# Fitting a nanobody to a site of helices and loops

How does a binder cover an oily surface while satisfying the charges and backbone groups around it? That is the problem posed by the BDI-0842-like domain-containing protein from Bacteroidales, at a site where helices and loops mix aromatic, aliphatic and acidic side chains.

Target sequence: MKKILLIILAISLFGCGGNKPSQEQKDKADRYVQSLVDADIGIYKGELTDANFLILAVDAYSGANFDAYARTYLEEAQGKGLEIKGVYIVDIKNCQFGDGWVSGDRIGKAFK

Starting nanobody: EVQLVESGGGLVQAGGFLRLSCELRGSSSDAFTVAWFRQAPGKEREFVAGMILNTKYAEFVKGRFTISRDNAKSTVYLQMSSLKPEDTAIYFCARTSSPRFSYDPSAYDYWGRGTQVTVSS

Every structure and effect on binding here comes from a computer model's assessment of the interface, not from measurement. Numbering is sequential along each chain and follows no antibody scheme. Changes are always to the binder, and each is judged against the working design, the best so far.

## The central contacts of the binding loops

Problem: Binder Ala31 rests on target Ala68 and Tyr69, and binder Pro99 on Thr72, Tyr73 and Glu76. Binder Leu53 nestles among target Gly42, Ile43, Val58, Phe66 and Tyr69. What do Ala31Pro, Leu53Arg and Pro99Ala do together?

Solution: They are predicted to be very harmful, and no reliable complex emerges. Burying arginine's charge is a plausible cause, though the changes are not separated.

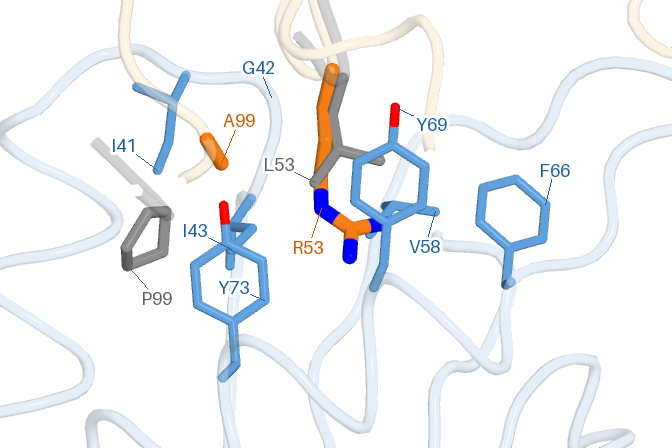
Leu53Arg and Pro99Ala near target Phe66, Tyr69 and Tyr73, with old side chains gray, new ones orange and the target blue. Throughout, dashed lines are the polar contacts of just the one model drawn; the text follows the consensus of the predictions, so the two can differ.

Problem: In CDR2, Ile52 touches target Ile41, and its backbone hydrogen-bonds to Tyr69. Does Ile52Leu matter?

Solution: This design is a poorer predicted binder. Leucine keeps those contacts and also leans on Tyr69, but binder Leu53 and Asn54 lose their backbone hydrogen bonds to Ile41. Moving the branch may shift the loop.

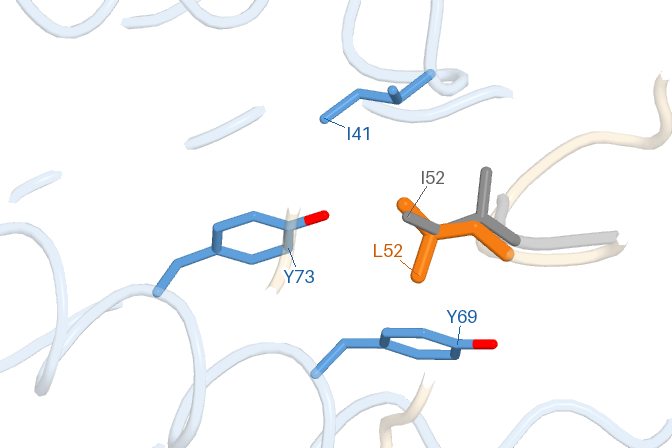
Ile52Leu beside target Ile41, Tyr69 and Tyr73.

Problem: Asn54 lies against target Ile41 and Gly42, hydrogen-bonding to the backbones of Asp40 and Ile41. What follows from Asn54Gln?

Solution: The change is predicted to be very harmful. Glutamine keeps the Asp40 bond and reaches target Tyr44, but both backbone bonds to Ile41 disappear. The longer amide probably fits only by displacing the loop.

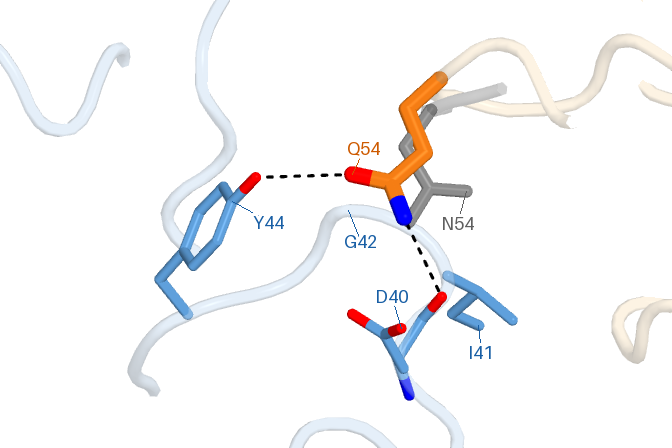
Asn54Gln with target Asp40, Ile41 and Tyr44.

Problem: Leu53 occupies the pocket lined by target Ile43, Val58, Phe66 and Tyr69. How does Leu53Ser fare?

Solution: It gives a far poorer predicted binder, with no dependable placement on the target. Small, polar serine presumably leaves the oily pocket unfilled.

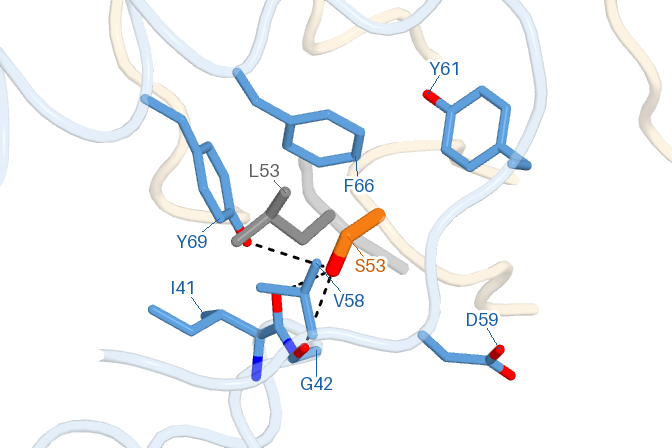
Leu53Ser among target Val58, Phe66 and Tyr69.

Problem: Asn54 bonds to the target backbone at Asp40 and Ile41. What happens with Asn54Thr?

Solution: Threonine is predicted to be harmful. The packing and the Ile41 bond survive, but the Asp40 bond goes. Taken with glutamine, this suggests that asparagine has the reach and shape to make both.

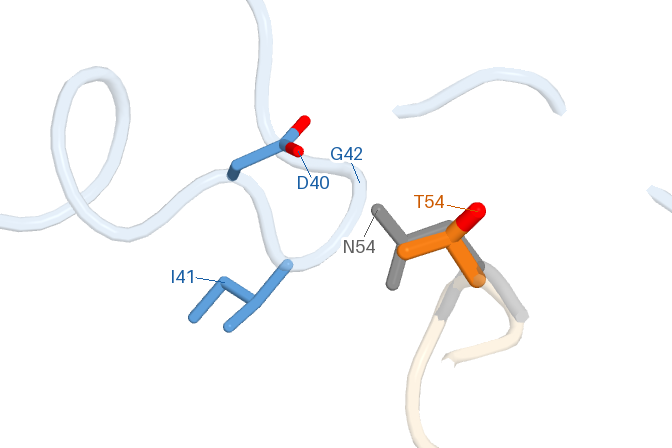
Asn54Thr against target Asp40, Ile41 and Gly42.

Problem: In CDR3, Arg100 hydrogen-bonds to target Ser35 and forms a salt bridge with Glu76. What does Arg100Phe bring?

Solution: The result is a much poorer predicted binder whose position is uncertain. A phenyl ring offers neither charge nor hydrogen-bond donors, which likely explains the loss.

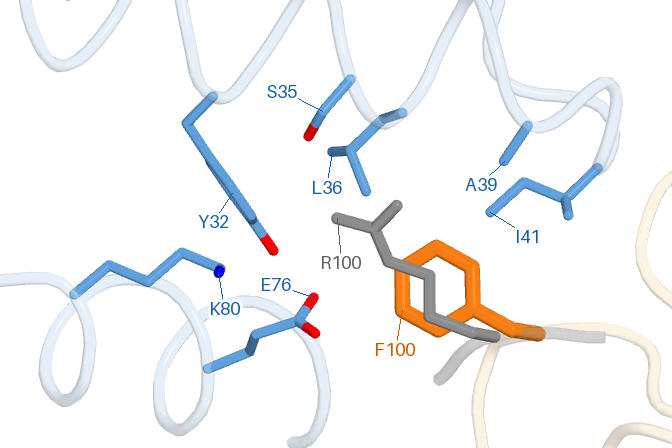
Arg100Phe near target Ser35 and Glu76.

## CDR1 and its neighbouring loops

Problem: Ala31 sits on target Ala68 and Tyr69. What is the effect of Ala31Val?

Solution: It is predicted to be harmless but brings no gain, so alanine stays. Valine touches the same residues, suggesting a little spare room.

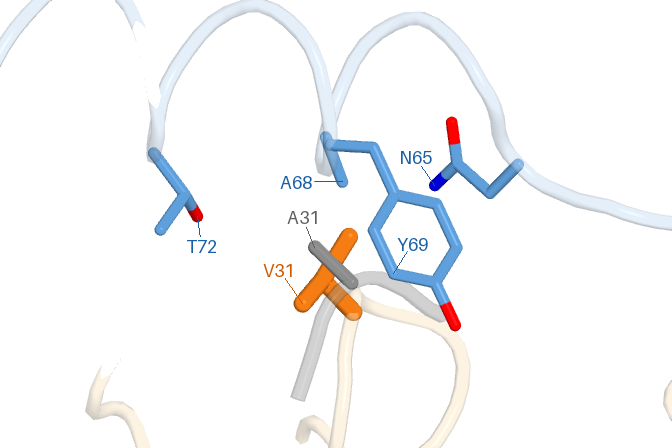
Ala31Val beside target Ala68 and Tyr69.

Problem: Binder Asp30 grazes target Asn65, Ala68 and Tyr69. Leu53 fills its pocket, and Lys56 forms a salt bridge with target Asp40. How do Asp30Phe, Leu53Trp and Lys56Arg perform?

Solution: Together they are predicted to be very harmful. No trustworthy complex is found. Tryptophan may overfill the pocket, although either other change could contribute.

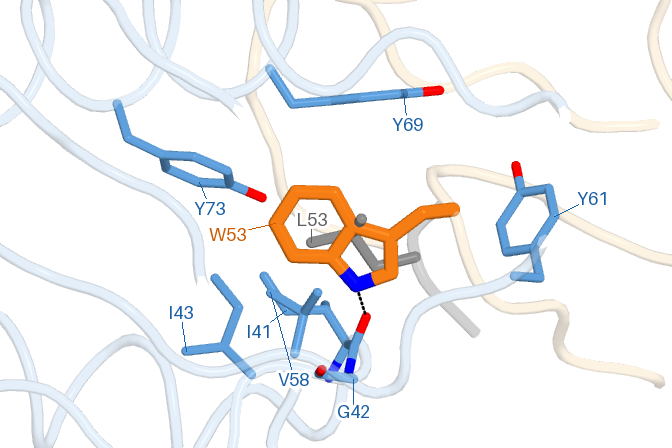
Leu53Trp among target Ile43, Val58 and Tyr69.

Problem: Binder Ser29 and Asp104 make no lasting target contact, and Asp30 makes only glancing ones. What comes of Ser29Asp, Asp30Arg and Asp104Ala?

Solution: This is a better predicted binder and becomes the working design. Arg30 forms a salt bridge with target Glu75, despite lying against the like-charged Arg71. Asp29 brushes target Ala68 and Arg71, while binder Ala31 gains backbone hydrogen bonds to Ala68 and Thr72. The new charge pair is an appealing explanation, but it is not tested alone.

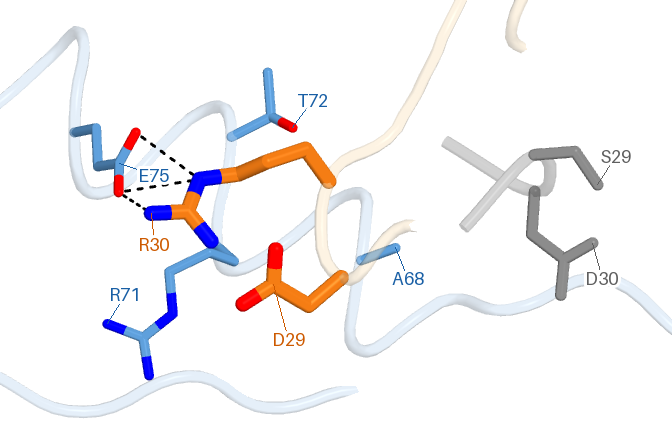
Asp30Arg and Ser29Asp near target Ala68, Arg71 and Glu75.

Problem: Binder Asp29 now skims target Ala68 and Arg71, Leu53 holds the pocket, and Arg100 links target Ser35 and Glu76. What about Asp29Tyr, Leu53Val and Arg100Tyr?

Solution: The design is a far poorer predicted binder and cannot be placed with confidence. Valine may reach too little of the pocket, and tyrosine cannot replace the Arg100 salt bridge.

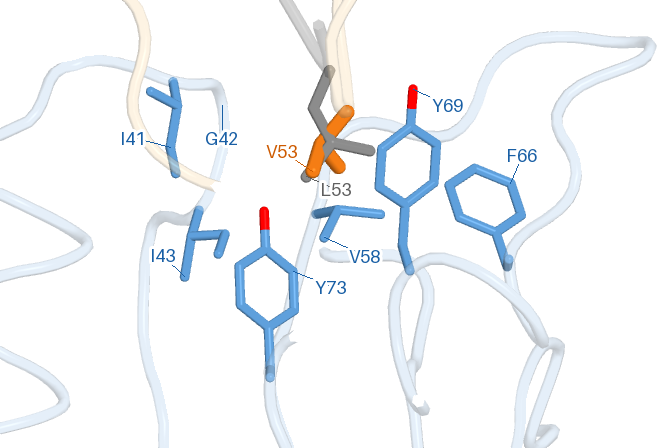
Leu53Val with target Ile43, Val58 and Phe66.

Problem: Leu53 has oily neighbours, Lys56 pairs with target Asp40, and Phe101 just reaches target Ile41. Where do Leu53Arg, Lys56Arg and Phe101Asn lead?

Solution: The set is predicted to be very harmful, leaving the bound arrangement unresolved. Arginine in the pocket is again a suspect, and again it is not alone.

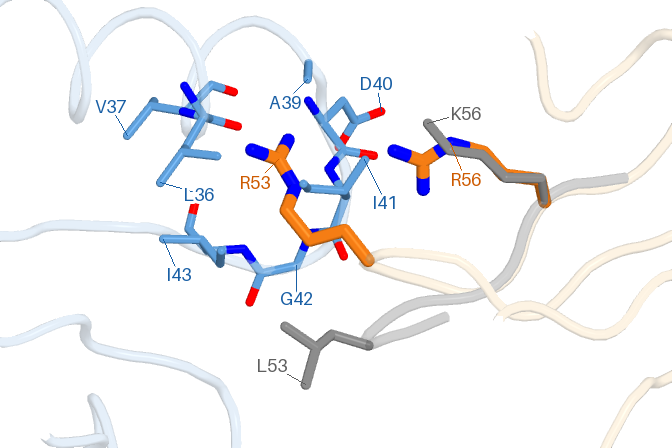
Leu53Arg and Lys56Arg near target Asp40, Ile41 and Ile43.

Problem: Binder Ile52 and Asn54 both touch target Ile41, while Arg100 engages Ser35 and Glu76. How do Ile52Trp, Asn54Met and Arg100Val compare?

Solution: They make a much poorer predicted binder, with no convincing fit. Added bulk and the loss of polar groups could each play a part.

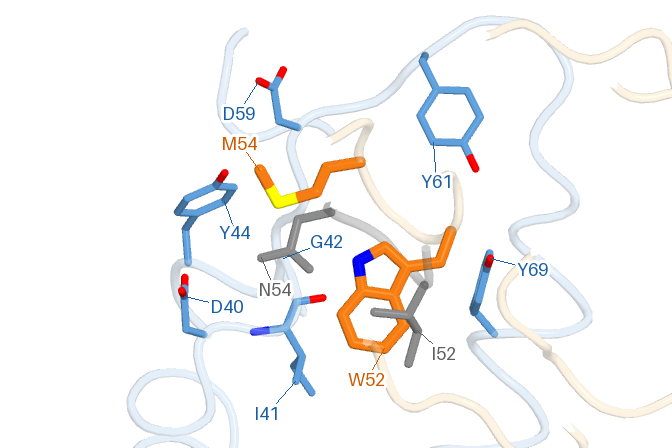
Ile52Trp and Asn54Met beside target Asp40, Ile41 and Tyr69.

Problem: Binder Asp29 lightly touches the target helix, Arg30 pairs with its Glu75, and Ile52 contacts target Ile41 and Tyr69. What if Asp29Ser and Arg30Asp accompany Ile52Leu?

Solution: The combination is predicted to be harmful. Asp30 hydrogen-bonds to target Asn65 and Leu52 presses on Ile41 and Tyr69, but the Glu75 bridge and the bond from binder Ala31 to Ala68 vanish. This fits a role for Arg30, although Ile52Leu alone also carries a cost in the starting design.

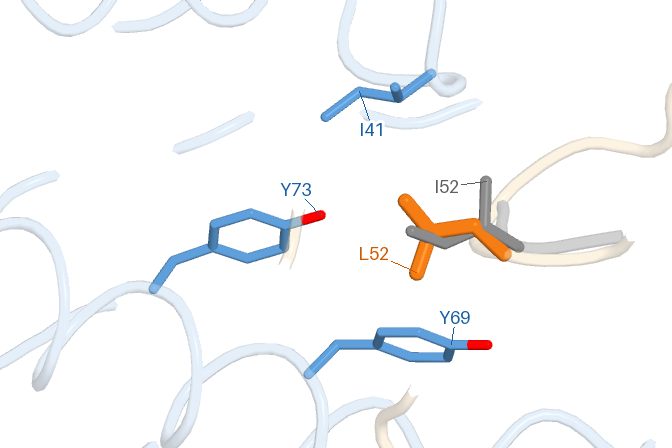
Ile52Leu against target Ile41, Tyr69 and Tyr73.

## The rim and core of the interface

Problem: Ser28, in CDR1, has no persistent contact with the target. What does Ser28Thr do?

Solution: It is predicted to be helpful and joins the working design. Threonine makes no steady contact either, so the contacts do not explain the gain.

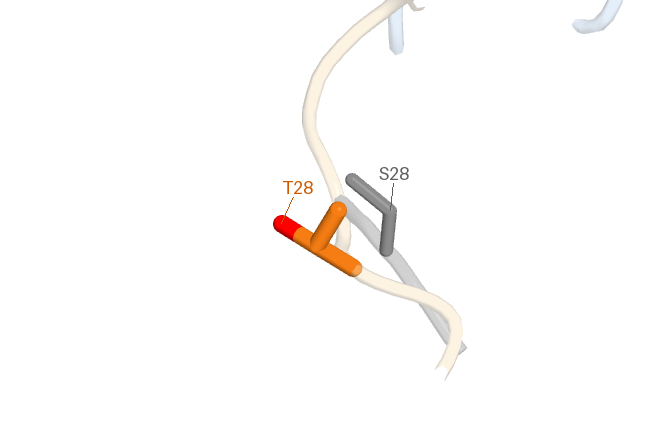
Ser28Thr, with no target residue close enough to draw.

Problem: Binder Phe32 bonds through its backbone to target Tyr69, Ile52 now rests on both Ile41 and Tyr69, and binder Thr96 has no regular partner. What results from Phe32Tyr, Ile52Leu and Thr96Tyr?

Solution: The trio is predicted to be harmless but no better, and the working design stands. Neither new tyrosine holds a target contact, Leu52 matches isoleucine's contacts, and binder Pro99 gains packing against Thr72. Small gains and losses may cancel.

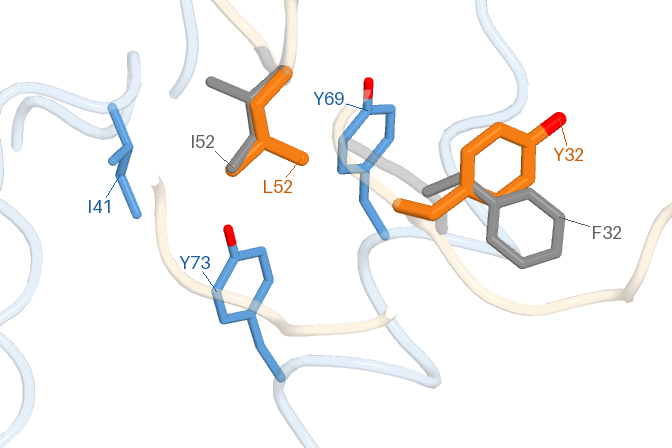
Ile52Leu and Phe32Tyr near target Ile41, Tyr69 and Tyr73.

Problem: Leu53 lies against target Gly42, Ile43, Phe66 and Tyr69. How does the similarly sized side chain of Leu53Gln do?

Solution: A far poorer predicted binder results, without a settled position. As with serine, a polar group seems ill suited to this pocket.

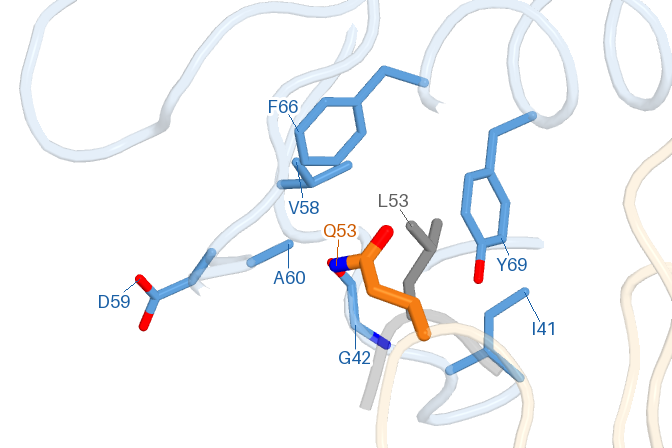
Leu53Gln among target Val58, Phe66 and Tyr69.

Problem: Ile52 touches target Ile41 and Tyr69, whereas binder Thr96 and Ser97 lack stable target contacts. What do Ile52Leu, Thr96Tyr and Ser97Asp yield?

Solution: This design is a better predicted binder, and all three changes are kept. Leu52 retains isoleucine's partners, and Tyr96 and Asp97 gain none. Elsewhere, binder Thr28 bonds to target Asn65, Pro99 meets Thr72, and Arg100 regains the backbone of Ser35. Binder Ala31 and Leu53 lose their backbone bonds to Ala68 and Ile41, and Asn54 loses a bond to Asp40 while still holding its backbone. The loops may settle differently, but no single change can take the credit.

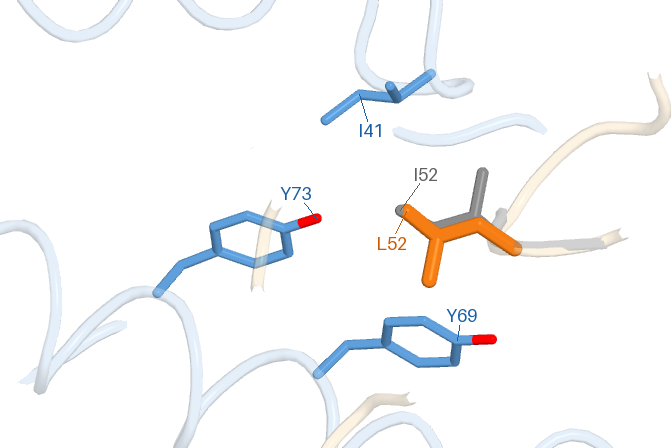
Ile52Leu with target Ile41, Tyr69 and Tyr73.

## The whole interface

This last design is the best overall and a far better predicted binder than the start. It carries Ser28Thr, Ser29Asp, Asp30Arg, Ile52Leu, Thr96Tyr, Ser97Asp and Asp104Ala.

Final nanobody: EVQLVESGGGLVQAGGFLRLSCELRGSTDRAFTVAWFRQAPGKEREFVAGMLLNTKYAEFVKGRFTISRDNAKSTVYLQMSSLKPEDTAIYFCARYDSPRFSYAPSAYDYWGRGTQVTVSS

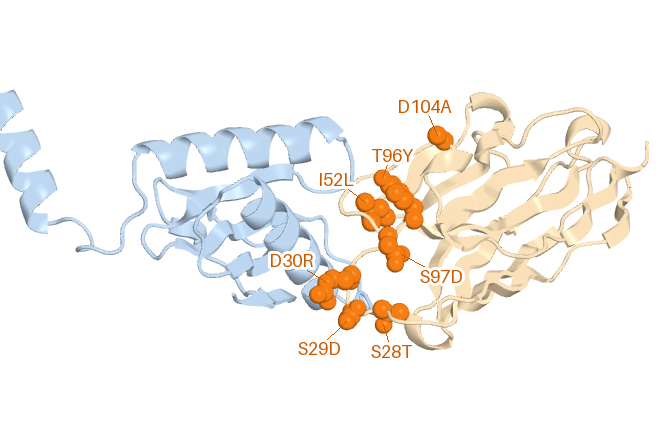
The final complex, target pale blue and binder pale orange, with side chains that differ from the start as orange spheres.

What does this target want? The predictions favor leucine at binder position 53, in the pocket formed by target Ile43, Val58, Phe66 and Tyr69. Around it, they favor Asn54 for the target backbone at Asp40 and Ile41, and Arg100 for target Ser35 and Glu76. Binder Lys56 and Arg30 supply positive partners for Asp40 and Glu75, and Pro99 lies on the target helix, though none of these is tested alone. Position 31 accepts alanine or valine, while the merit of leucine over isoleucine at 52 appears to depend on the rest of the design.

The predictions argue against polar residues at 53, glutamine or threonine at 54, and phenylalanine at 100. With less certainty, since other changes come along, they also discourage any charged, bulkier or shorter side chain in the pocket, and other uncharged replacements for Arg100.